The site on this ArsR family transcriptional regulator, from a Candidatus Aminicenantes bacterium, mixes positively charged arginines and lysine with polar groups and only scattered nonpolar surface. A binder must therefore bury groups that are otherwise comfortable in water. All structures and binding effects described here were computed, and none was measured.

Target sequence: MAMKERVPRAQVVKIARKLKALSHPERLRIVLELMKKECCVGELQKCVALSQPHVSQSLRILKQAGIVAGRRVERRICYRVKDPETEGMIKLLFEKGKGVGKKRGRK

Starting design: GMSLKEEFESIRRDLKKFVKTGDSGDAMKEAKRVIRDLRKYVKNNDDDDVDDAFNVANHLEEFRKSKGDKKKMLKLAKDIAQFLSLIIKDLN

Structure prediction before any mutation:
């Protein structure tokens, strides 16, 4: 008989913090861009129509939630998604919503 | 000299003053000084605050380069001040 494992309280809190960090449309959009490739603040600004300080603020929130990691490259910081749980969740939500695997016919 | 927190508080005050009054003179002078100090901090340290110092310095450079474009200066000042408020909260 396999026993169901109870989810630890710490894990529930950790996942809730990730969900809270992702619940803002601007931060979600930034994560979508970072899933395509590693980006610096200036590159993200062009994609999400926010000022660079606003992008930095969003990245800081995502970093504190463990979703992204920064890497210093010369005079820039470049970011990537480092959290497999977030990647999996985003793929599920956005690939299913796009009708993955189906071609649209005329109605 | 000034601590990282004191540096951030000083420039945030001057940026907020610019947003309120439209007079950027103090903010421009303070930004120049703070950029210099933050670049020195980044060069001499390898802690978690280095990324904040690095990003703030870059944004203040952008603010100074926007001189002559009041709409852009105001937007940057508001957004940098907001970013600084988040950072300062964590330094307490």
């Amino acid at each position: 008989m396999a026993m169901k494992e109870r989810v630890p309280r710490a894990q529930v809190v950790k996942i809730a913090r990730k969900l809270k960090a992702l619940s803002h449309p601007e931060r979600l959009r930034i994560v979508l861009e970072l899933m395509k490739k590693e980006c610096c603040v200036g590159e993200l600004q062009k994609c999400v129509a926010l000022s660079q300080p606003h992008v930095s603020q969003s990245l800081r929130i995502l970093k504190q939630a463990g979703i992204v990691a920064g890497r210093r490259v010369e005079r820039r910081i470049c970011y990537r998604v480092k959290d497999p749980e977030t990647e999996g969740m985003i793929k599920l939500l956005f690939e299913k919503g796009k009708g993955v695997g189906k071609k649209r016919g005329r109605k | 000299g000034m601590s990282l927190k004191e540096e951030f508080e000083s420039i945030r005050r001057d940026l907020k003053k610019f947003v309120k009054t439209g007079d950027s003179g103090d903010a421009m002078k303070e930004a120049k000084r703070v950029i210099r100090d933050l670049r020195k901090y980044v060069k001499n340290n390898d802690d978690d605050d280095v990324d904040d110092a690095f990003n703030v310095a870059n944004h203040l450079e952008e603010f100074r380069k926007s001189k002559g474009d009041k709409k852009k200066m105001l937007k940057l000042a508001k957004d940098i001040a907001q970013f600084l408020s988040l950072i300062i909260k964590d330094l307490n």

The 92-residue minibinder met the target mainly through its helices 3 and 4. Each step swapped binder residues in the reference, the best design up to that point.

## Step 1: positions 51, 62 and 90

Asp51→Asn, Glu62→Gln and Asp90→Glu were combined. Asp51 had formed salt bridges with target Lys63 and Arg72, Glu62 had grazed target Gln52 and Pro53, and Asp90 had bonded to target Arg60 and Gln64. Against the reference, predicted binding was far worse. No reliable pose emerged. Losing the charge at 51 may have mattered, but that swap was not isolated.

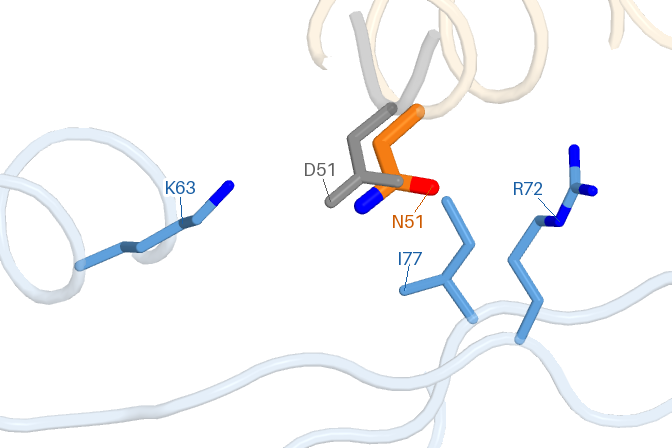
Asp51→Asn beside target Lys63, Arg72 and Ile77, with the old side chain gray, the new one orange and target residues blue. These views use one predicted model apiece and draw its polar contacts as dashes; the description keeps to bonds found in a majority of the models.

## Step 2: positions 55 and 76

Asn55→Gln and Leu76→Phe replaced a hydrogen-bond partner of target Tyr79 and a leucine resting on target Pro53. Introduced into this binder, they were a predicted setback. Phe76 still met Pro53, but Gln55 lay against target Ile77 without the Tyr79 bond, perhaps because its amide reached too far.

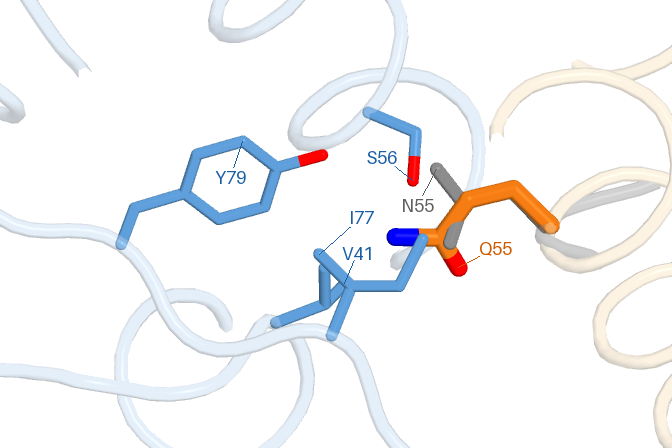
Asn55→Gln with target Val41, Ser56, Ile77 and Tyr79.

## Step 3: position 59

His59→Asn altered a helix 3 residue that had touched target Gln52 and Pro53 and hydrogen-bonded to Ser56. According to the model, it likely enhanced binding, and the variant became the reference. Asn59 hydrogen-bonded to target Gln52, while binder Val42 and Asn58 gained backbone hydrogen bonds with target Arg72 and Gln52, respectively. The compact amide probably let the helix seat better.

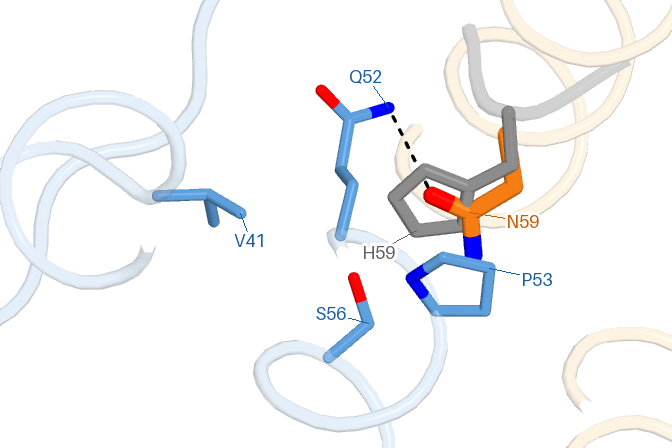
His59→Asn with target Val41, Gln52, Pro53 and Ser56.

## Step 4: position 76

Leu76→Asp put a charge where helix 4 had covered target Pro53. The prediction was a worse binder. Asp76 made no lasting contact, and binder Asn59 stopped packing against target Gln52. A short carboxylate was presumably poor cover for the nonpolar proline ring.

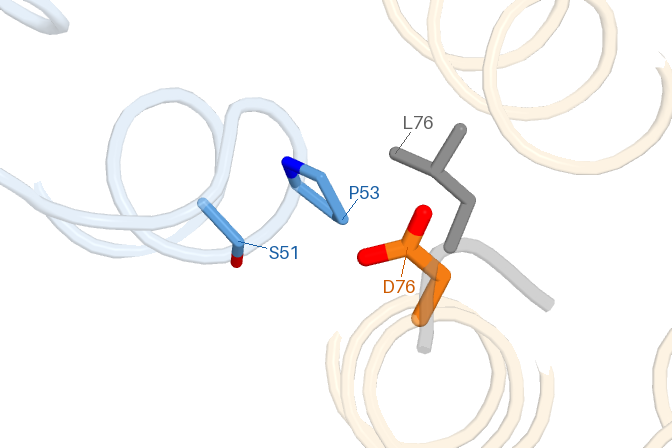
Leu76→Asp with target Ser51 and Pro53.

## Step 5: positions 50, 62 and 80

Val50→Ala, Glu62→Gln and Ile80→Leu changed residues that had, respectively, leaned on target Arg72, brushed Gln52 and contacted Pro53. Predicted binding was better than the reference's, and all three were carried forward. Ala50 scarcely reached Arg72, Gln62 settled against Gln52, and Leu80 stayed on Pro53. Binder Asp48 gained a salt bridge to target Lys63, and Asp51 regained one to Arg72. These pairings may have helped, although no single swap could be credited.

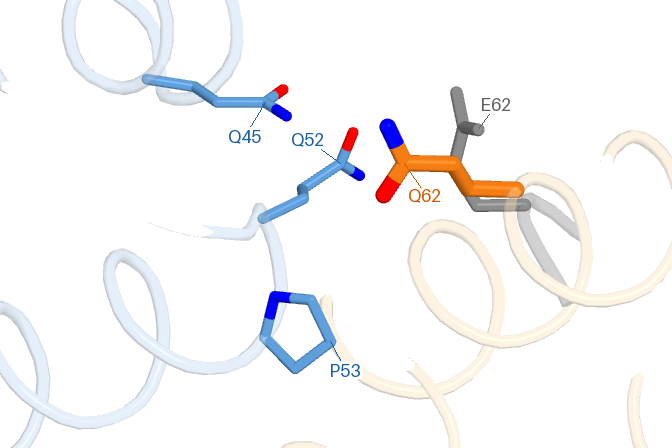
Glu62→Gln with target Gln45, Gln52 and Pro53.

## Step 6: positions 54, 59 and 86

Phe54→Ala, Asn59→Phe and Leu86→Tyr came together. Phe54 had spanned target Arg72, Arg75, Arg76 and Ile77, Asn59 had met Gln52 and Pro53, and Leu86 had touched Ile61. In this binder, the set was a large predicted setback. Ala54 retained only Ile77. Both new rings reached additional target residues, but binder Gln62 and Leu80 lost their packing, suggesting that bulk had displaced the helices.

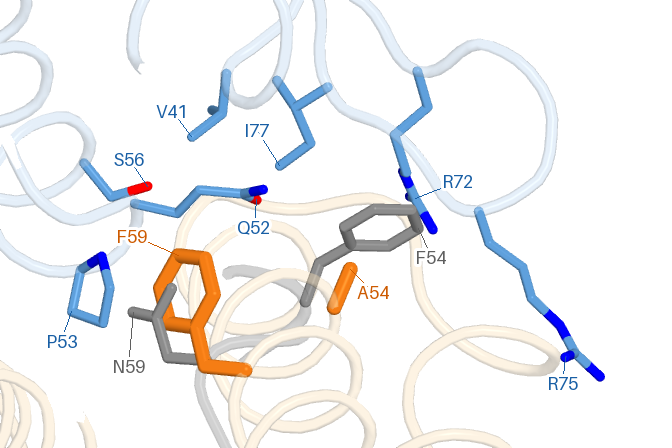
Asn59→Phe and Phe54→Ala with target Gln52, Pro53, Ser56, Arg72, Arg75 and Ile77.

## Step 7: position 87

Ile87→Pro replaced a helix 4 side chain lying against target Arg60. The model indicated that it likely diminished binding greatly, and gave no dependable pose. Proline lacks a backbone NH and probably disrupted the helix.

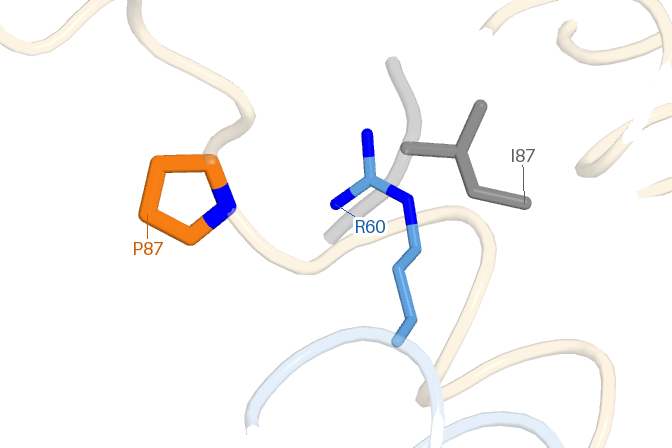
Ile87→Pro near target Arg60, with the variant laid onto the earlier design's pose.

## Step 8: positions 52, 58 and 62

Asp52→Gly, Asn58→Ser and Gln62→Tyr all fell in helix 3. Asp52 had paired with target Arg60, Asn58 had skimmed target Gln52 and Arg75, and Gln62 had rested on that same Gln52. The computed result was a far worse binder. Ser58 and Tyr62 hydrogen-bonded to target Gln52 and Gln45, respectively, but Gly52 formed no salt bridge. That loss, with glycine's tendency to loosen helices, plausibly outweighed the new bonds.

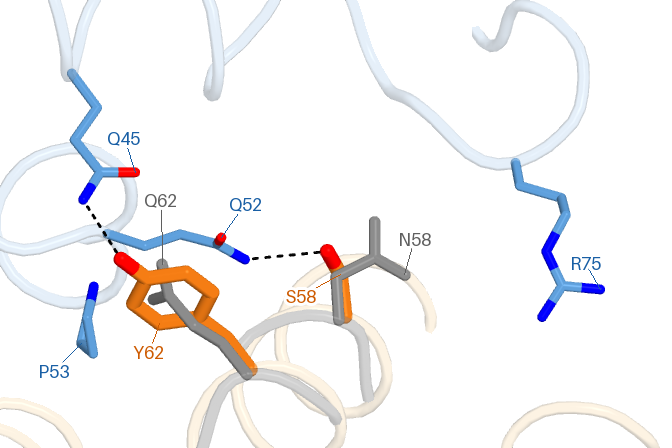
Gln62→Tyr and Asn58→Ser with target Gln45, Gln52, Pro53 and Arg75.

## Step 9: positions 59 and 83

Asn59→Lys and Phe83→Ser replaced the amide beside target Gln52 and Pro53 and the ring covering target Ser56, Gln57 and Arg60. Relative to the reference, predicted binding was far worse. The complex could not be modelled confidently. Removing a central ring or bringing a positive charge to this basic surface could each have been responsible.

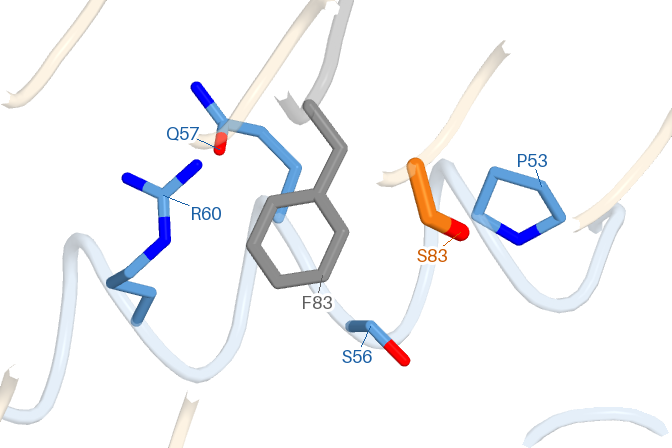
Phe83→Ser with target Pro53, Ser56, Gln57 and Arg60.

## Step 10: positions 54 and 82

Phe54→Asn was paired with Gln82→Lys. Phe54 had lain across target Arg72 and Arg75 through Ile77, and Gln82 against target Gln57. Together they were predicted to be roughly neutral, and the reference stood. Lys82 only grazed Gln57. Asn54 kept Ile77 and hydrogen-bonded to the backbone of target Arg75, which may have compensated for the missing ring.

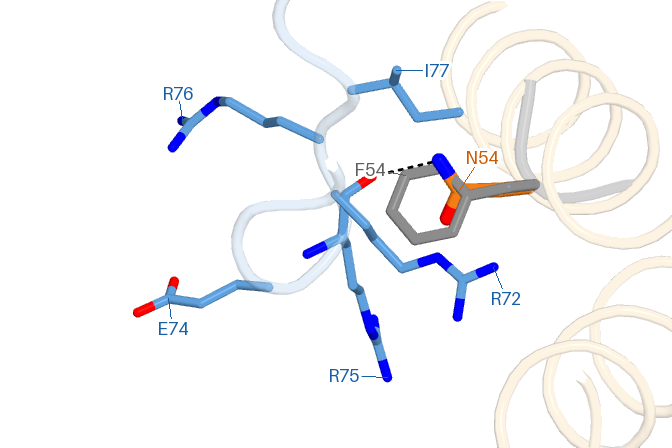
Phe54→Asn with target Arg72, Glu74, Arg75, Arg76 and Ile77.

## Step 11: positions 52 and 54

Asp52→Gln and Phe54→Leu changed the salt-bridge partner of target Arg60 and the ring beside target Arg75 and Ile77. By the model's account, they likely reduced binding sharply. Binder Gln52 touched Arg60 without pairing charges, and Leu54 lost target Arg76. As in step 8, the missing carboxylate was a plausible cause, though Leu54 may have contributed.

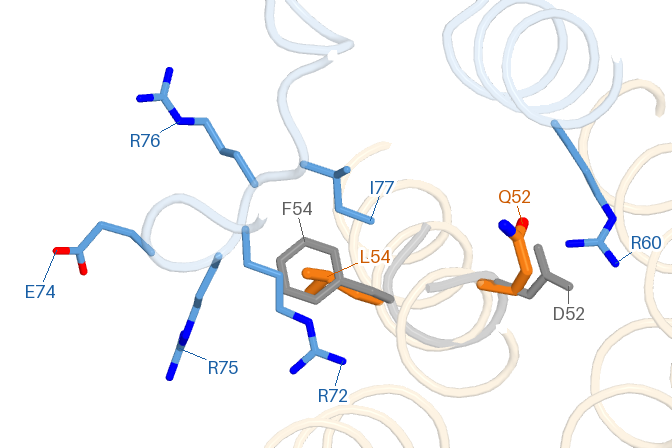
Phe54→Leu and Asp52→Gln with target Arg60, Arg72, Arg75, Arg76 and Ile77.

## Step 12: positions 82 and 86

Gln82→Leu and Leu86→Phe altered the helix 4 contacts with target Gln57 and Ile61, respectively. The pair gave a worse binder in the prediction. Leu82 moved to target Pro53, Phe86 left Ile61 for Gln57, and binder Asn55 lost its bond to target Tyr79. The new shapes apparently shifted the fit of both helices.

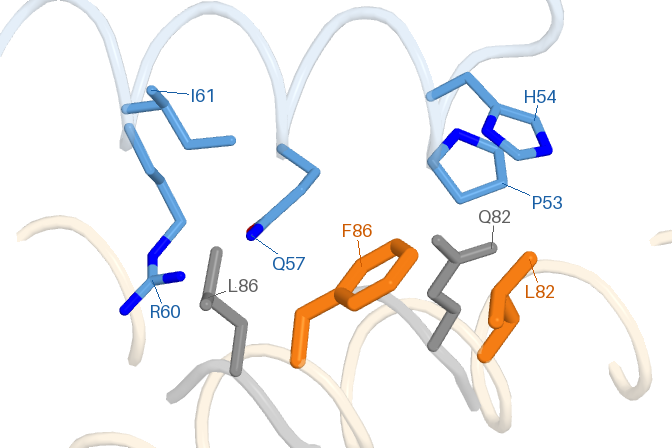
Leu86→Phe and Gln82→Leu with target Pro53, His54, Gln57, Arg60 and Ile61.

## Step 13: positions 45, 59 and 86

Asn45→Ala, Asn59→Tyr and Leu86→Ile were combined. Asn45, in a loop, had made a backbone hydrogen bond with target Arg72, Asn59 had met Gln52 and Pro53, and Leu86 had met Ile61. Modelled binding fell far below the reference's. Tyr59 hydrogen-bonded to target Ser56 and the Gln52 backbone, but the Arg72 bond, the Ile61 contact and binder Asn55's bond to target Tyr79 all disappeared. The ring's local gains seemed unable to offset these losses.

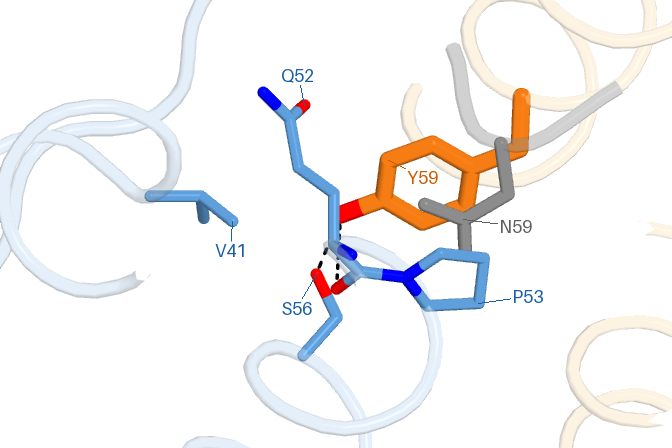
Asn59→Tyr with target Val41, Gln52, Pro53 and Ser56.

## Step 14: positions 62, 79 and 80

Gln62→Glu, Asp79→Gln and Leu80→Phe were made together. Gln62 had contacted target Gln52, Asp79 had hydrogen-bonded to target Ser51, and both Asp79 and Leu80 had touched Pro53. In this binder they were a predicted setback. All three kept their partners, so their own contacts did not explain the result, although binder Gln82 and Asp90 lost interactions with target Gln57 and Gln64, respectively.

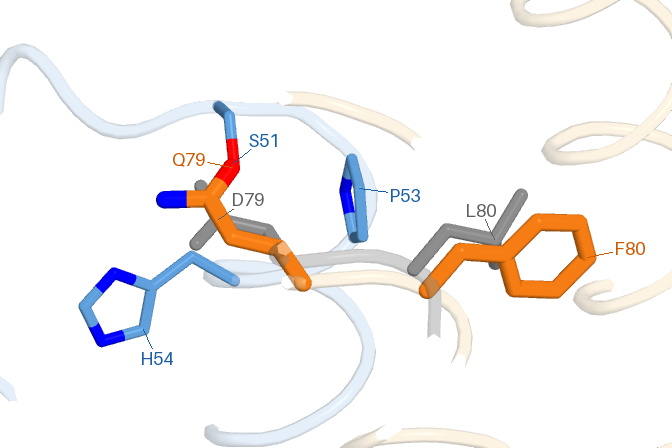
Asp79→Gln and Leu80→Phe with target Ser51, Pro53 and His54.

## Step 15: positions 51 and 64

Asp51→Glu accompanied Arg64→Leu. Asp51 had bridged target Lys63 and Arg72 and touched Ile77, whereas binder Arg64 had no persistent target contact. The model suggested that the pair likely enhanced binding, and it entered the reference. Glu51 gave up Arg72 and Ile77, kept the Lys63 salt bridge, and packed against and hydrogen-bonded to target Tyr79. Its longer reach offered a likely explanation, but Leu64, still away from the target, could have helped through the fold or the reduced positive charge.

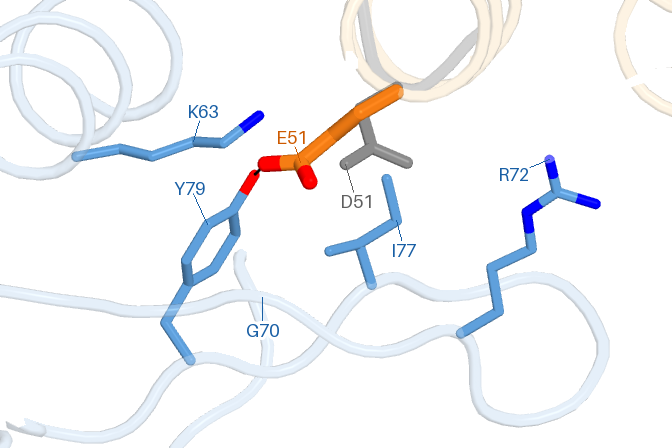
Asp51→Glu with target Lys63, Gly70, Arg72, Ile77 and Tyr79.

## Step 16: positions 54 and 59

Phe54→Leu and Asn59→Trp replaced the ring over target Arg72 and Arg75 through Ile77 and the amide bonded to target Gln52 and Ser56. The prediction was a far worse binder. No trustworthy pose was found. Tryptophan was probably too large for this position, although the two swaps were not separated.

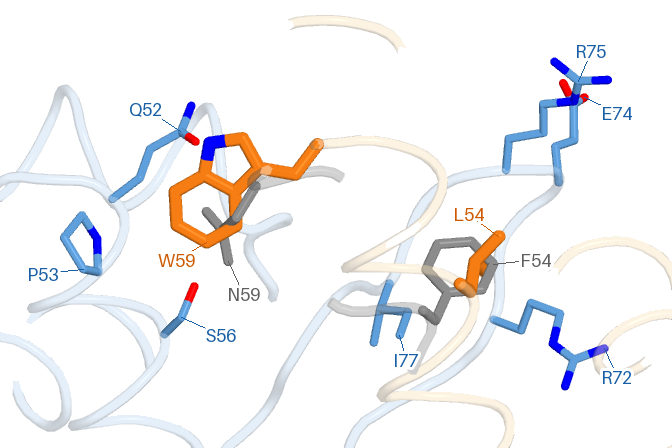
Phe54→Leu and Asn59→Trp with target Gln52, Pro53, Ser56, Arg72, Arg75 and Ile77.

## What the target wanted

The best design came from step 15 and carried Val50→Ala, Asp51→Glu, His59→Asn, Glu62→Gln, Arg64→Leu and Ile80→Leu. Its interface was modelled confidently, and its predicted binding was far better than that of the starting design.

Final design: GMSLKEEFESIRRDLKKFVKTGDSGDAMKEAKRVIRDLRKYVKNNDDDDAEDAFNVANNLEQFLKSKGDKKKMLKLAKDLAQFLSLIIKDLN

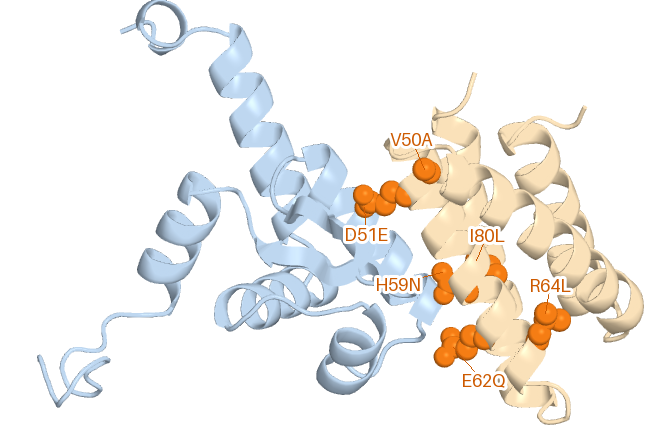
The whole final complex, with the target pale blue, the binder pale orange and side chains differing from the start shown as orange spheres.

The predictions favored carboxylates facing the target's basic residues: binder Asp46 at Arg72, Asp48 and Glu51 at Lys63, and Asp52 and Asp90 at Arg60. They also favored compact amides on helix 3, with Asn55 bonding to target Tyr79 and Asn59 to target Gln52 and Ser56. Helix 4 supplied nonpolar cover, with Leu76 and Leu80 on target Pro53, Phe83 and Ile87 along Arg60, and Leu86 on Ile61. Position 54 appeared to accept either phenylalanine or an asparagine bonding to the target backbone.

The clearest things to avoid, on these predictions, were aspartate at 76 and proline at 87. Combined swaps also argued, less directly, against neutralizing 51 or 52, placing aromatics or lysine at 59, shrinking Phe83, replacing Leu86, and putting leucine or alanine at 54. Larger side chains that touched more of the target did not reliably improve predicted binding.